# Fitting a helical minibinder to an ABM domain-containing protein

The site on this ABM domain-containing protein mixes nonpolar side chains with acidic residues, arginines and exposed loop backbone. A binder must cover the oily parts while accommodating polar groups that are costly to take out of water. Here a 66-residue minibinder meets that surface with two helices.

Target sequence: MTAVAVLRARAGREAEMREQARSMVAASLAEPGCLSYRNYVDPDDPRAWVVVEEWETREAFEAHLASPHLARSLERTAELLDGPPELRVLTAAG

Starting binder: STLPDLIIQGIVDLVRGFVDFVEKAQRSGKLSKKEIKEAQKGHQKTLKALVKLDREQMKKEAEEAQ

A model of the two together, with the target as the first chain:
Amino acid sequence: MTAVAVLRARAGREAEMREQARSMVAASLAEPGCLSYRNYVDPDDPRAWVVVEEWETREAFEAHLASPHLARSLERTAELLDGPPELRVLTAAG
Amino acid sequence: STLPDLIIQGIVDLVRGFVDFVEKAQRSGKLSKKEIKEAQKGHQKTLKALVKLDREQMKKEAEEAQ
């Protein structure tokens, strides 16, 4: 299953957002069932940070959402945000 | 069954809503960092309960499909 998150950094906090997002990669890839965890920048909007995640099972993704390391990261990330995050869960169209 | 699909949508919405809540609390200054951490503990407890419910429901559906 695929999840897409779009995080918009506060003006002047873009580098902190990038560092926080990078710190999530190794921890997320180490979780059972994490197939990929990739960060993207929008070349036309330096405040936008996009995360594309792939999880083997629904259970693995749910365990990630409830994990202590994600909770700590979200608290730190919220300080850096300008507005609410976007989070979408996608399934294969076939 | 659509019940497991509703549960995962609820989990996703809860996570998004909590991040939005923390961001707004930090901007307003109405809550201290300690109070935000206490809210996060309660949020984590609710998330764990929803994940457990979803796993129990998926087990029941797998058993019924035998």
């Amino acid at each position: 299953m695929t999840a897409v998150a779009v995080l918009r950094a506060r003006a002047g906090r873009e580098a902190e957002m990038r560092e926080q997002a990078r710190s999530m990669v190794a921890a997320s890839l180490a979780e059972p069932g994490c197939l990929s965890y990739r960060n993207y920048v929008d070349p036309d909007d330096p405040r936008a940070w996009v995360v594309v995640e792939e999880w083997e099972t629904r259970e693995a993704f749910e365990a990630h959402l409830a994990s202590p390391h994600l909770a700590r990261s979200l608290e730190r990330t919220a300080e850096l945000l300008d507005g609410p995050p976007e989070l979408r869960v996608l399934t294969a169209a076939g | 069954s659509t019940l497991p699909d509703l549960i995962i949508q609820g989990i996703v919405d809860l996570v998004r809503g909590f991040v939005d809540f923390v961001e707004k609390a930090q901007r307003s200054g109405k809550l201290s960092k300690k109070e935000i951490k206490e809210a996060q503990k309660g949020h984590q407890k609710t998330l764990k309960a929803l994940v457990k419910l979803d796993r129990e429901q998926m087990k029941k559906e797998a058993e019924e499909a035998q």

All structures and binding outcomes below are computed, not measured in a laboratory. Each design makes one mutation in the binder and is compared with the baseline, the best design so far, beginning with the starting binder.

## Design 1: Glu23 to Arg

Glu23, on the binder's first helix, forms a salt bridge with target Arg10 and rests against target Ala78. Does Glu23 to Arg make the binder bind better?

Prediction: Yes, modelled binding rises sharply, and Arg23 joins the baseline. The salt bridge goes, but arginine keeps target Ala78 and reaches the target's loop at Leu81 and Gly83. Binder Val22, Gln26 and Ile36 also gain contacts with target Glu75. A long, positive side chain probably suits this largely acidic neighbourhood.

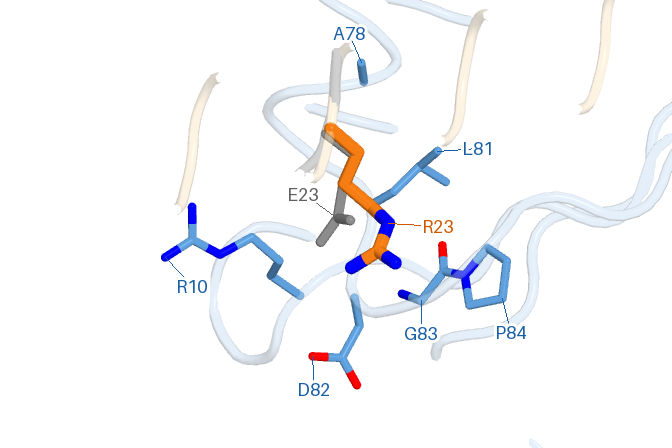
Glu23 to Arg, with the old side chain gray, the new one orange, and target residues including Arg10, Ala78 and Leu81 blue. Dashes in these pictures mark polar contacts in a single prediction; a bond that most other predictions lack is treated as absent in the text.

## Design 2: Gln44 to Leu

Gln44, on the binder's second helix, lies against target Ala71. Would Gln44 to Leu hurt binding?

Prediction: Yes, it is predicted to hurt, so Gln44 stays. Leucine touches target Ala66 as well as Ala71, while binder Arg27 loses a hydrogen bond to the backbone of target Leu81. The added nonpolar contact apparently does not help, though the cause of the drop is unclear.

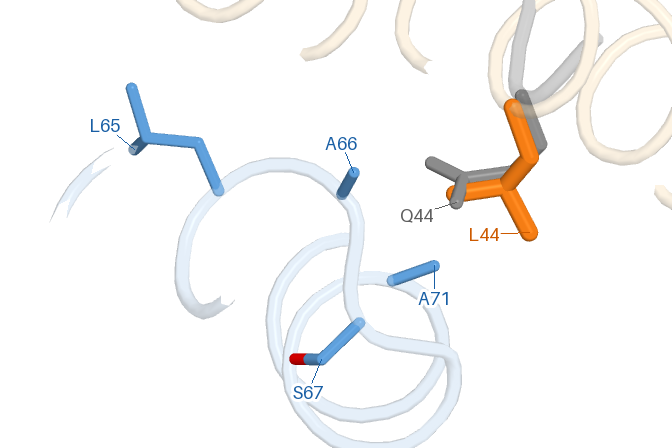
Gln44 to Leu beside target Ala66, Ser67 and Ala71.

## Design 3: Leu47 to Val

Binder Leu47, on the second helix, contacts target Ala66. What does Leu47 to Val do to affinity?

Prediction: Computed affinity is essentially unchanged, and the baseline stands. Valine touches target Leu65 and Ala66. That leucine also gains binder Ile11 but loses binder Val15, so the changes may cancel.

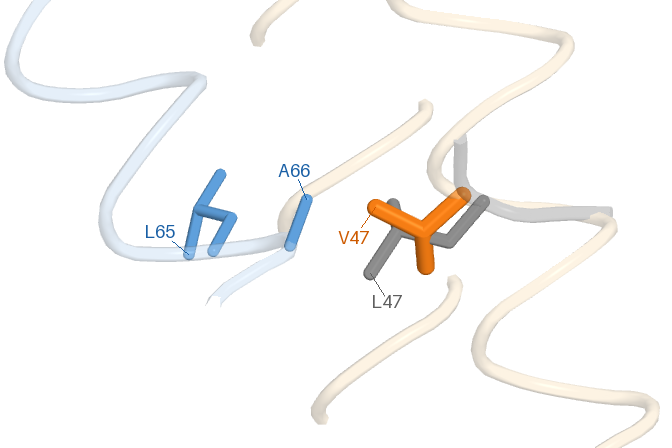
Leu47 to Val with target Leu65 and Ala66.

## Design 4: Arg23 to Asp

Binder Arg23 lies along target Ala78, Leu81 and Gly83. Can we make Arg23 to Asp without losing binding?

Prediction: No, binding is expected to fall steeply, and Arg23 stays. The binder cannot be placed reliably, leaving no contacts to interpret. Aspartate may be too short to reach the loop, and target Glu79 and Asp82 may repel it.

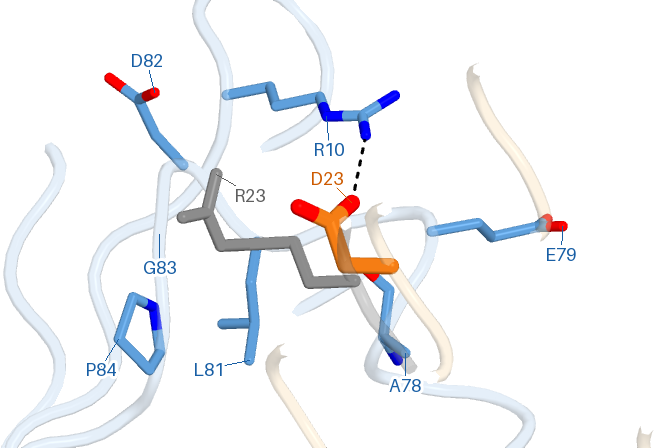
Arg23 to Asp with target Arg10, Ala78, Glu79 and Asp82.

## Design 5: Val12 to Leu

Binder Val12, on the first helix, sits against a nonpolar patch of target Phe61, Leu87 and Val89. Does Val12 to Leu improve binding?

Prediction: No, modelled binding is far weaker, so Val12 remains. Leucine trades target Val89 for Leu65, which loses its contact with binder Val15. Both side chains are hydrophobic, so size or shape is the likely problem.

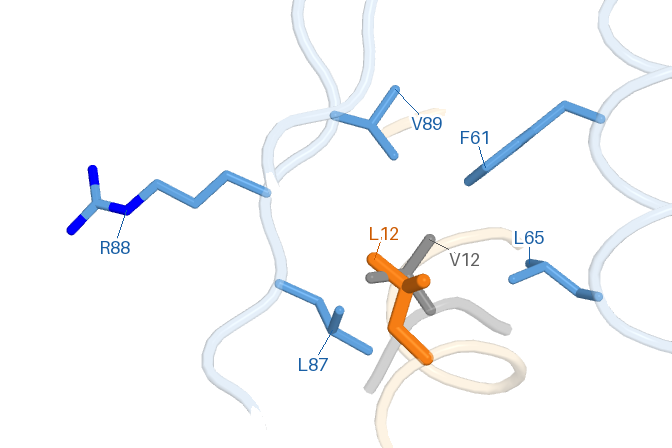
Val12 to Leu among target Phe61, Leu65, Leu87 and Val89.

## Design 6: Pro4 to Ser

Binder Pro4, at the start of the first helix, hydrogen-bonds through its backbone to target Arg58. Would Pro4 to Ser hurt how the binder sticks?

Prediction: No, it is expected to help, and Ser4 enters the baseline. Serine keeps the same backbone bond, so the contacts do not explain the gain. Removing proline's rigid ring may let the helix end settle more comfortably.

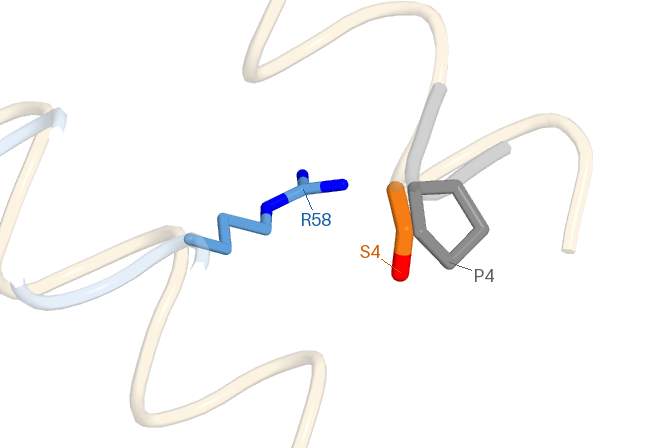
Pro4 to Ser beside target Arg58.

## Design 7: Gln40 to Ile

Binder Gln40, on the second helix, donates a hydrogen bond to the backbone of target Ala71. How does Gln40 to Ile affect affinity?

Prediction: Computed affinity stays about level, and Gln40 is kept. Isoleucine rests against target Ala71, Leu74 and Glu75, and this packing may roughly repay the lost hydrogen bond.

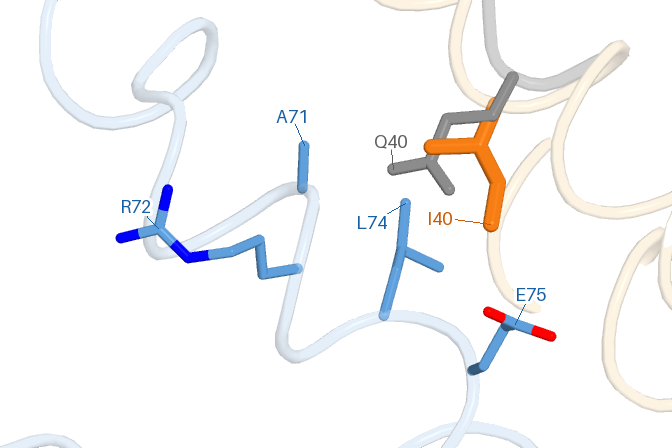
Gln40 to Ile with target Ala71, Leu74 and Glu75.

## Design 8: Asp20 to Arg

Binder Asp20, on the first helix, leans on Pro84 in the target's loop. Can we introduce Asp20 to Arg without worrying about binding?

Prediction: No, predicted binding drops greatly, so Asp20 stays. Arginine only grazes target Pro84. New hydrogen bonds form from binder Arg16 and Arg23 to the loop's backbone, but binder Val12 loses target Phe61 and Val89, and binder Val15 loses target Leu87. The larger, oppositely charged residue may shift the helix off the nonpolar patch.

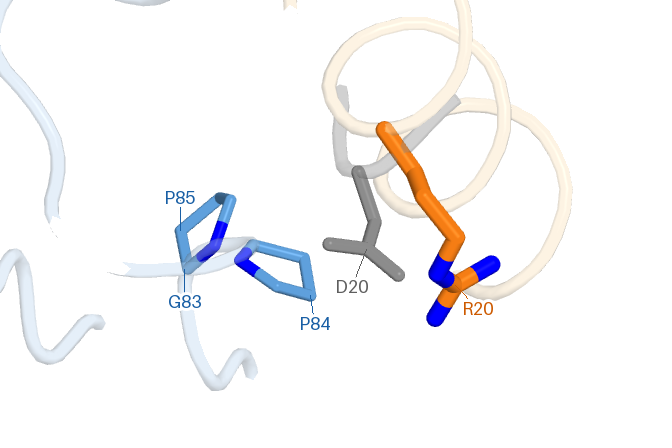
Asp20 to Arg beside target Gly83, Pro84 and Pro85.

## Design 9: Arg27 to Lys

Binder Arg27, late in the first helix, sits near another positive charge, target Arg10. Does Arg27 to Lys strengthen binding?

Prediction: No, modelled binding stays about the same, and Arg27 remains. Lysine makes no lasting contact with the target, suggesting that this position contributes little.

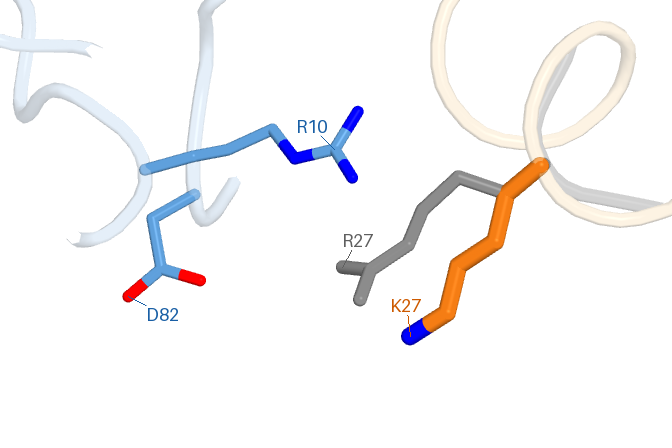
Arg27 to Lys with target Arg10 and Asp82.

## Design 10: Val15 to Leu

Binder Val15, midway along the first helix, contacts target Leu65 and Leu87. Would Val15 to Leu weaken binding?

Prediction: Yes, the predicted loss is large, and Val15 is retained. Leucine merely brushes target Leu65, Leu70, Leu74 and Leu87. Binder Val12 also loses target Phe61, and binder Phe18 loses target Leu74. The extra bulk probably props the helix away from the surface.

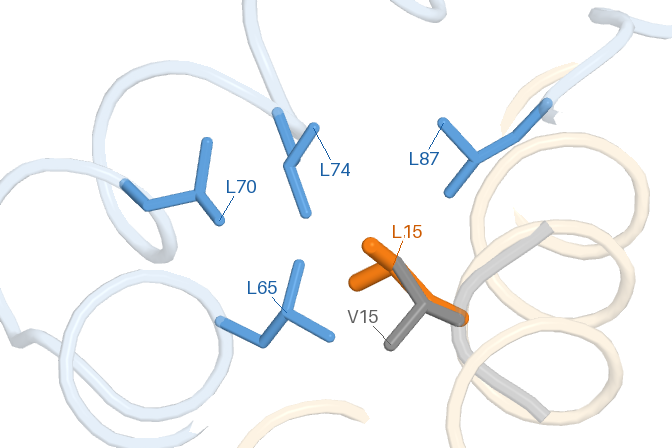
Val15 to Leu among target Leu65, Leu70, Leu74 and Leu87.

## Design 11: Met58 to Phe

The binder's Met58, late in the second helix, touches the target's Arg58. What does Met58 to Phe do to affinity?

Prediction: It leaves computed affinity much as it was, so Met58 stays. Phenylalanine lies against the same arginine, and its aromatic ring seems to offer no advantage.

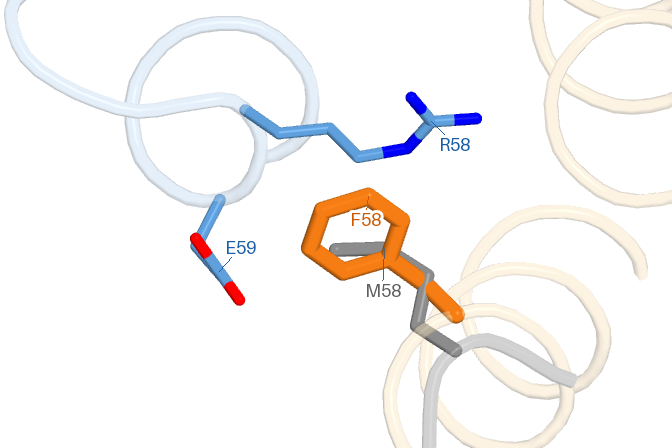
Binder Met58 to Phe beside target Arg58 and Glu59.

## Design 12: Arg23 to Trp

Binder Arg23 spans target Ala78, Leu81 and Gly83, where a helix runs into a loop. Can we make Arg23 to Trp and keep the same binding?

Prediction: No, binding is expected to drop, and Arg23 remains. Tryptophan preserves those contacts, adds target Asp82 and hydrogen-bonds to the backbone of target Leu81. Since it still fares worse, arginine's charge or flexibility probably matters more than added contact.

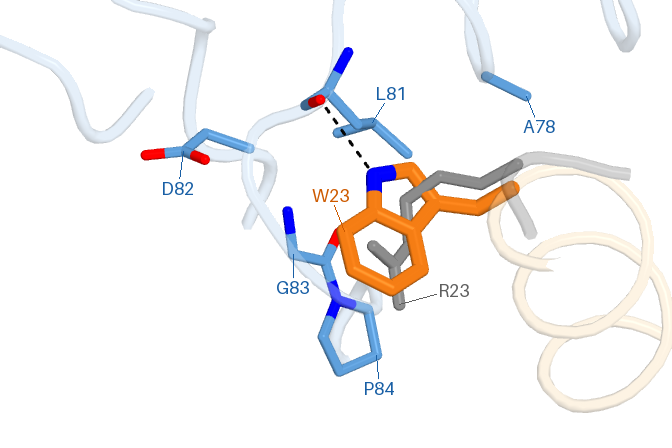
Arg23 to Trp with target Ala78, Leu81, Asp82 and Gly83.

## Design 13: Asp54 to Gln

Binder Asp54, on the second helix, forms a salt bridge with target Arg58 while touching the like-charged target Glu62. Does Asp54 to Gln give better binding?

Prediction: No, modelled binding is much worse, so Asp54 stays. Glutamine hydrogen-bonds to target Glu62, but target Arg58 loses both the salt bridge and its bond to binder Ser4. Binder Val12 and Val15 lose some packing too. Holding that arginine in place appears to outweigh relieving the repulsion.

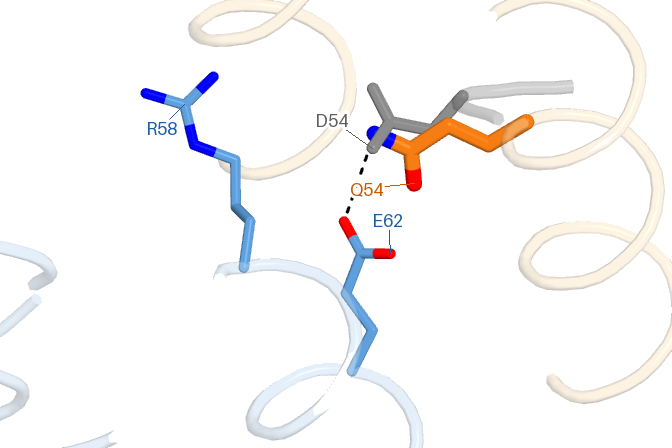
Asp54 to Gln with target Arg58 and Glu62.

## Design 14: Ser4 to Glu

Binder Ser4 meets target Arg58 through a backbone hydrogen bond. Would Ser4 to Glu hurt binding?

Prediction: No, little effect is predicted, and Ser4 is kept. Glutamate makes the same backbone bond without adding a salt bridge. This fits the idea that the earlier gain comes from removing proline.

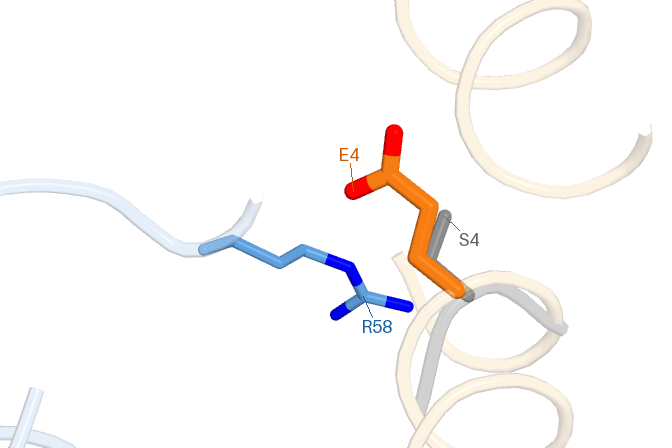
Ser4 to Glu beside target Arg58.

## Design 15: Ile8 to Phe

Binder Ile8, on the first helix, nestles against target Arg58, Phe61 and Glu62. What happens to affinity with Ile8 to Phe?

Prediction: Computed affinity rises, and Phe8 joins the baseline. The ring keeps those partners and extends to target Val89, probably filling space that isoleucine leaves open. Binder Ser4 now bonds to target Arg58 through its side chain, while binder Val12 gives up target Phe61 and binder Val15 gives up target Leu87.

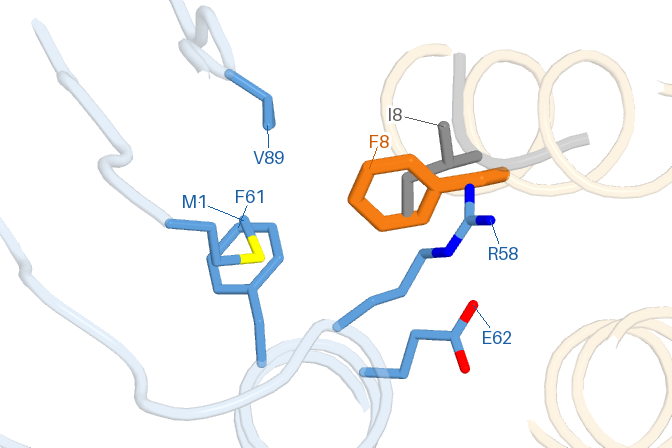
Ile8 to Phe among target Arg58, Phe61, Glu62 and Val89.

## Design 16: Gln40 to Ile

With Phe8 in the baseline, binder Gln40 bonds to the backbone of target Ala71 and also touches target Leu74. Can we now make Gln40 to Ile without losing binding?

Prediction: Yes, binding is expected to hold steady, and the baseline is unchanged. Isoleucine again contacts target Ala71, Leu74 and Glu75, apparently another even trade of a hydrogen bond for packing.

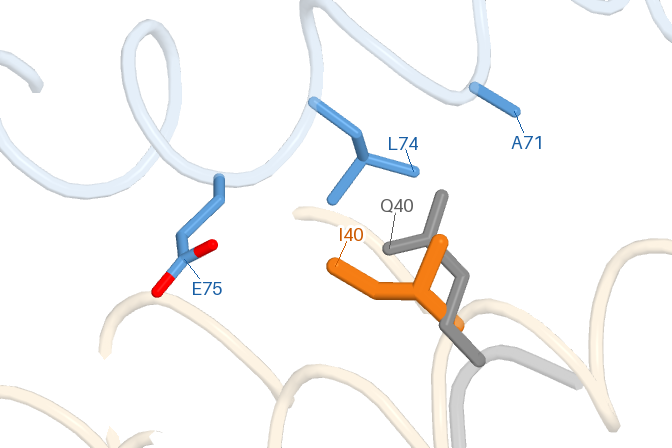
Gln40 to Ile beside target Ala71, Leu74 and Glu75.

## Design 17: Gln44 to Met

In this baseline, binder Gln44 only skims target Ala66, Ser67 and Ala71. Does Gln44 to Met improve binding?

Prediction: No, modelled binding hardly moves, so Gln44 stays. Methionine settles against target Ala66 and Ala71, the same partners as leucine in Design 2. Covering these alanines from here seems to earn nothing.

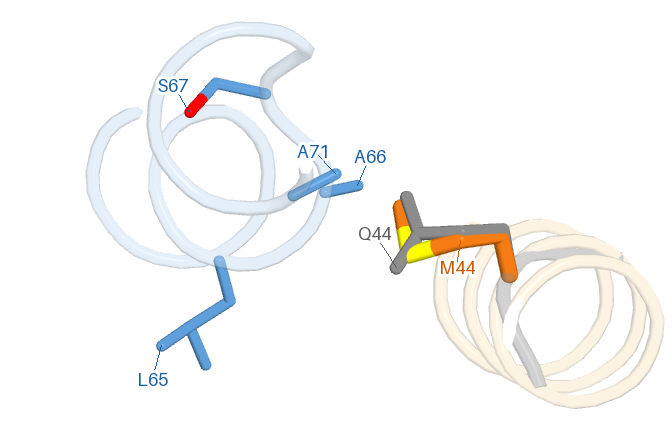
Gln44 to Met with target Ala66, Ser67 and Ala71.

## Design 18: Gln26 to Val

Binder Gln26, on the first helix, hydrogen-bonds to the backbone of target Glu75 and Glu79 and lies against target Ala78 and Glu79. Would Gln26 to Val hurt binding?

Prediction: No real effect is expected, and Gln26 remains. Valine has no stable target partner, but binder Lys33 gains a salt bridge with target Glu75, which may compensate. Exposed hydrogen bonds may also be worth little, because water competes for them.

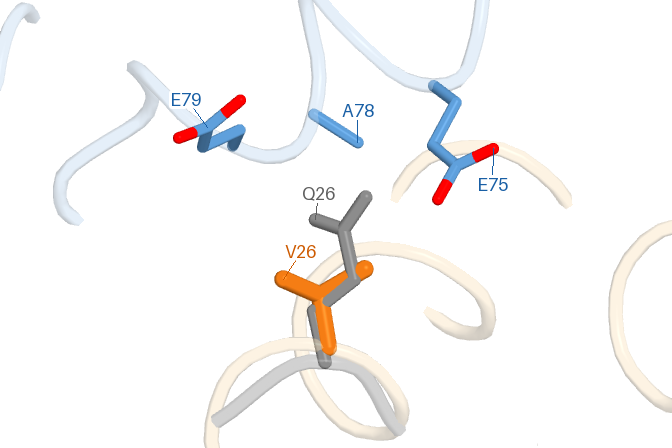
Gln26 to Val with target Glu75, Ala78 and Glu79.

## Design 19: Arg27 to Trp

Binder Arg27 now forms a salt bridge with target Asp82 while remaining close to target Arg10. What does Arg27 to Trp do to affinity?

Prediction: Computed affinity is about the same, and Arg27 stays. Tryptophan finds no persistent contact. Arginine's attraction and repulsion may nearly cancel, consistent with lysine also making little difference.

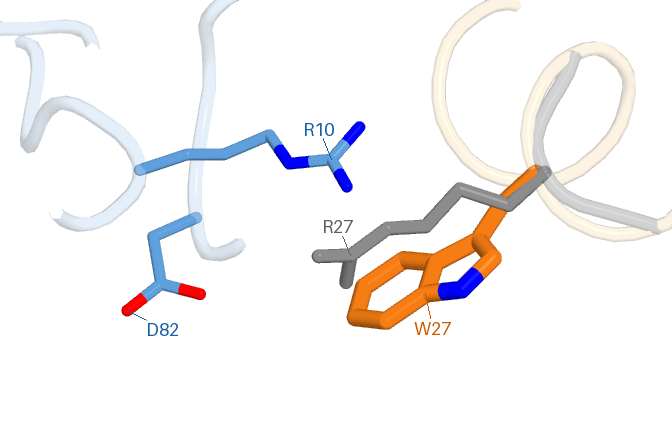
Arg27 to Trp with target Arg10 and Asp82.

## What this target wants from a binder

The best design overall is Design 15, which carries Glu23 to Arg, Pro4 to Ser and Ile8 to Phe. It is predicted to bind far better than the starting binder, and its interface is modelled with confidence.

Final binder: STLSDLIFQGIVDLVRGFVDFVRKAQRSGKLSKKEIKEAQKGHQKTLKALVKLDREQMKKEAEEAQ

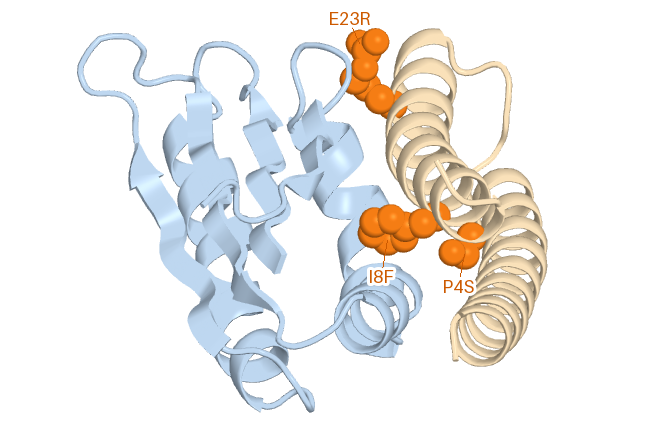
The final complex, with the target pale blue, the binder pale orange and the side chains that differ from the start as orange spheres.

The predictions favor a first helix whose nonpolar side chains are sized to the target's patch of Phe61, Leu65, Leu87 and Val89. Binder position 8 has room for an aromatic ring. Positions 12 and 15 favor compact valine, and leucine at either carries a large predicted cost.

Beside the target's loop, the predictions favor long, positive arginine at binder position 23 over tryptophan and especially over acidic residues. That preference is local: at binder position 20, aspartate fares far better than arginine. Around target Arg58, they favor a salt-bridging aspartate at binder position 54, and serine or glutamate in place of proline at position 4.

Binder positions 26, 27, 40, 47 and 58 tolerate the substitutions tried without improving, while position 44 accepts methionine but fares worse with leucine. Above all, the predictions argue against adding bulk at the central valines, reversing the charge at 20 or 23, or neutralizing Asp54.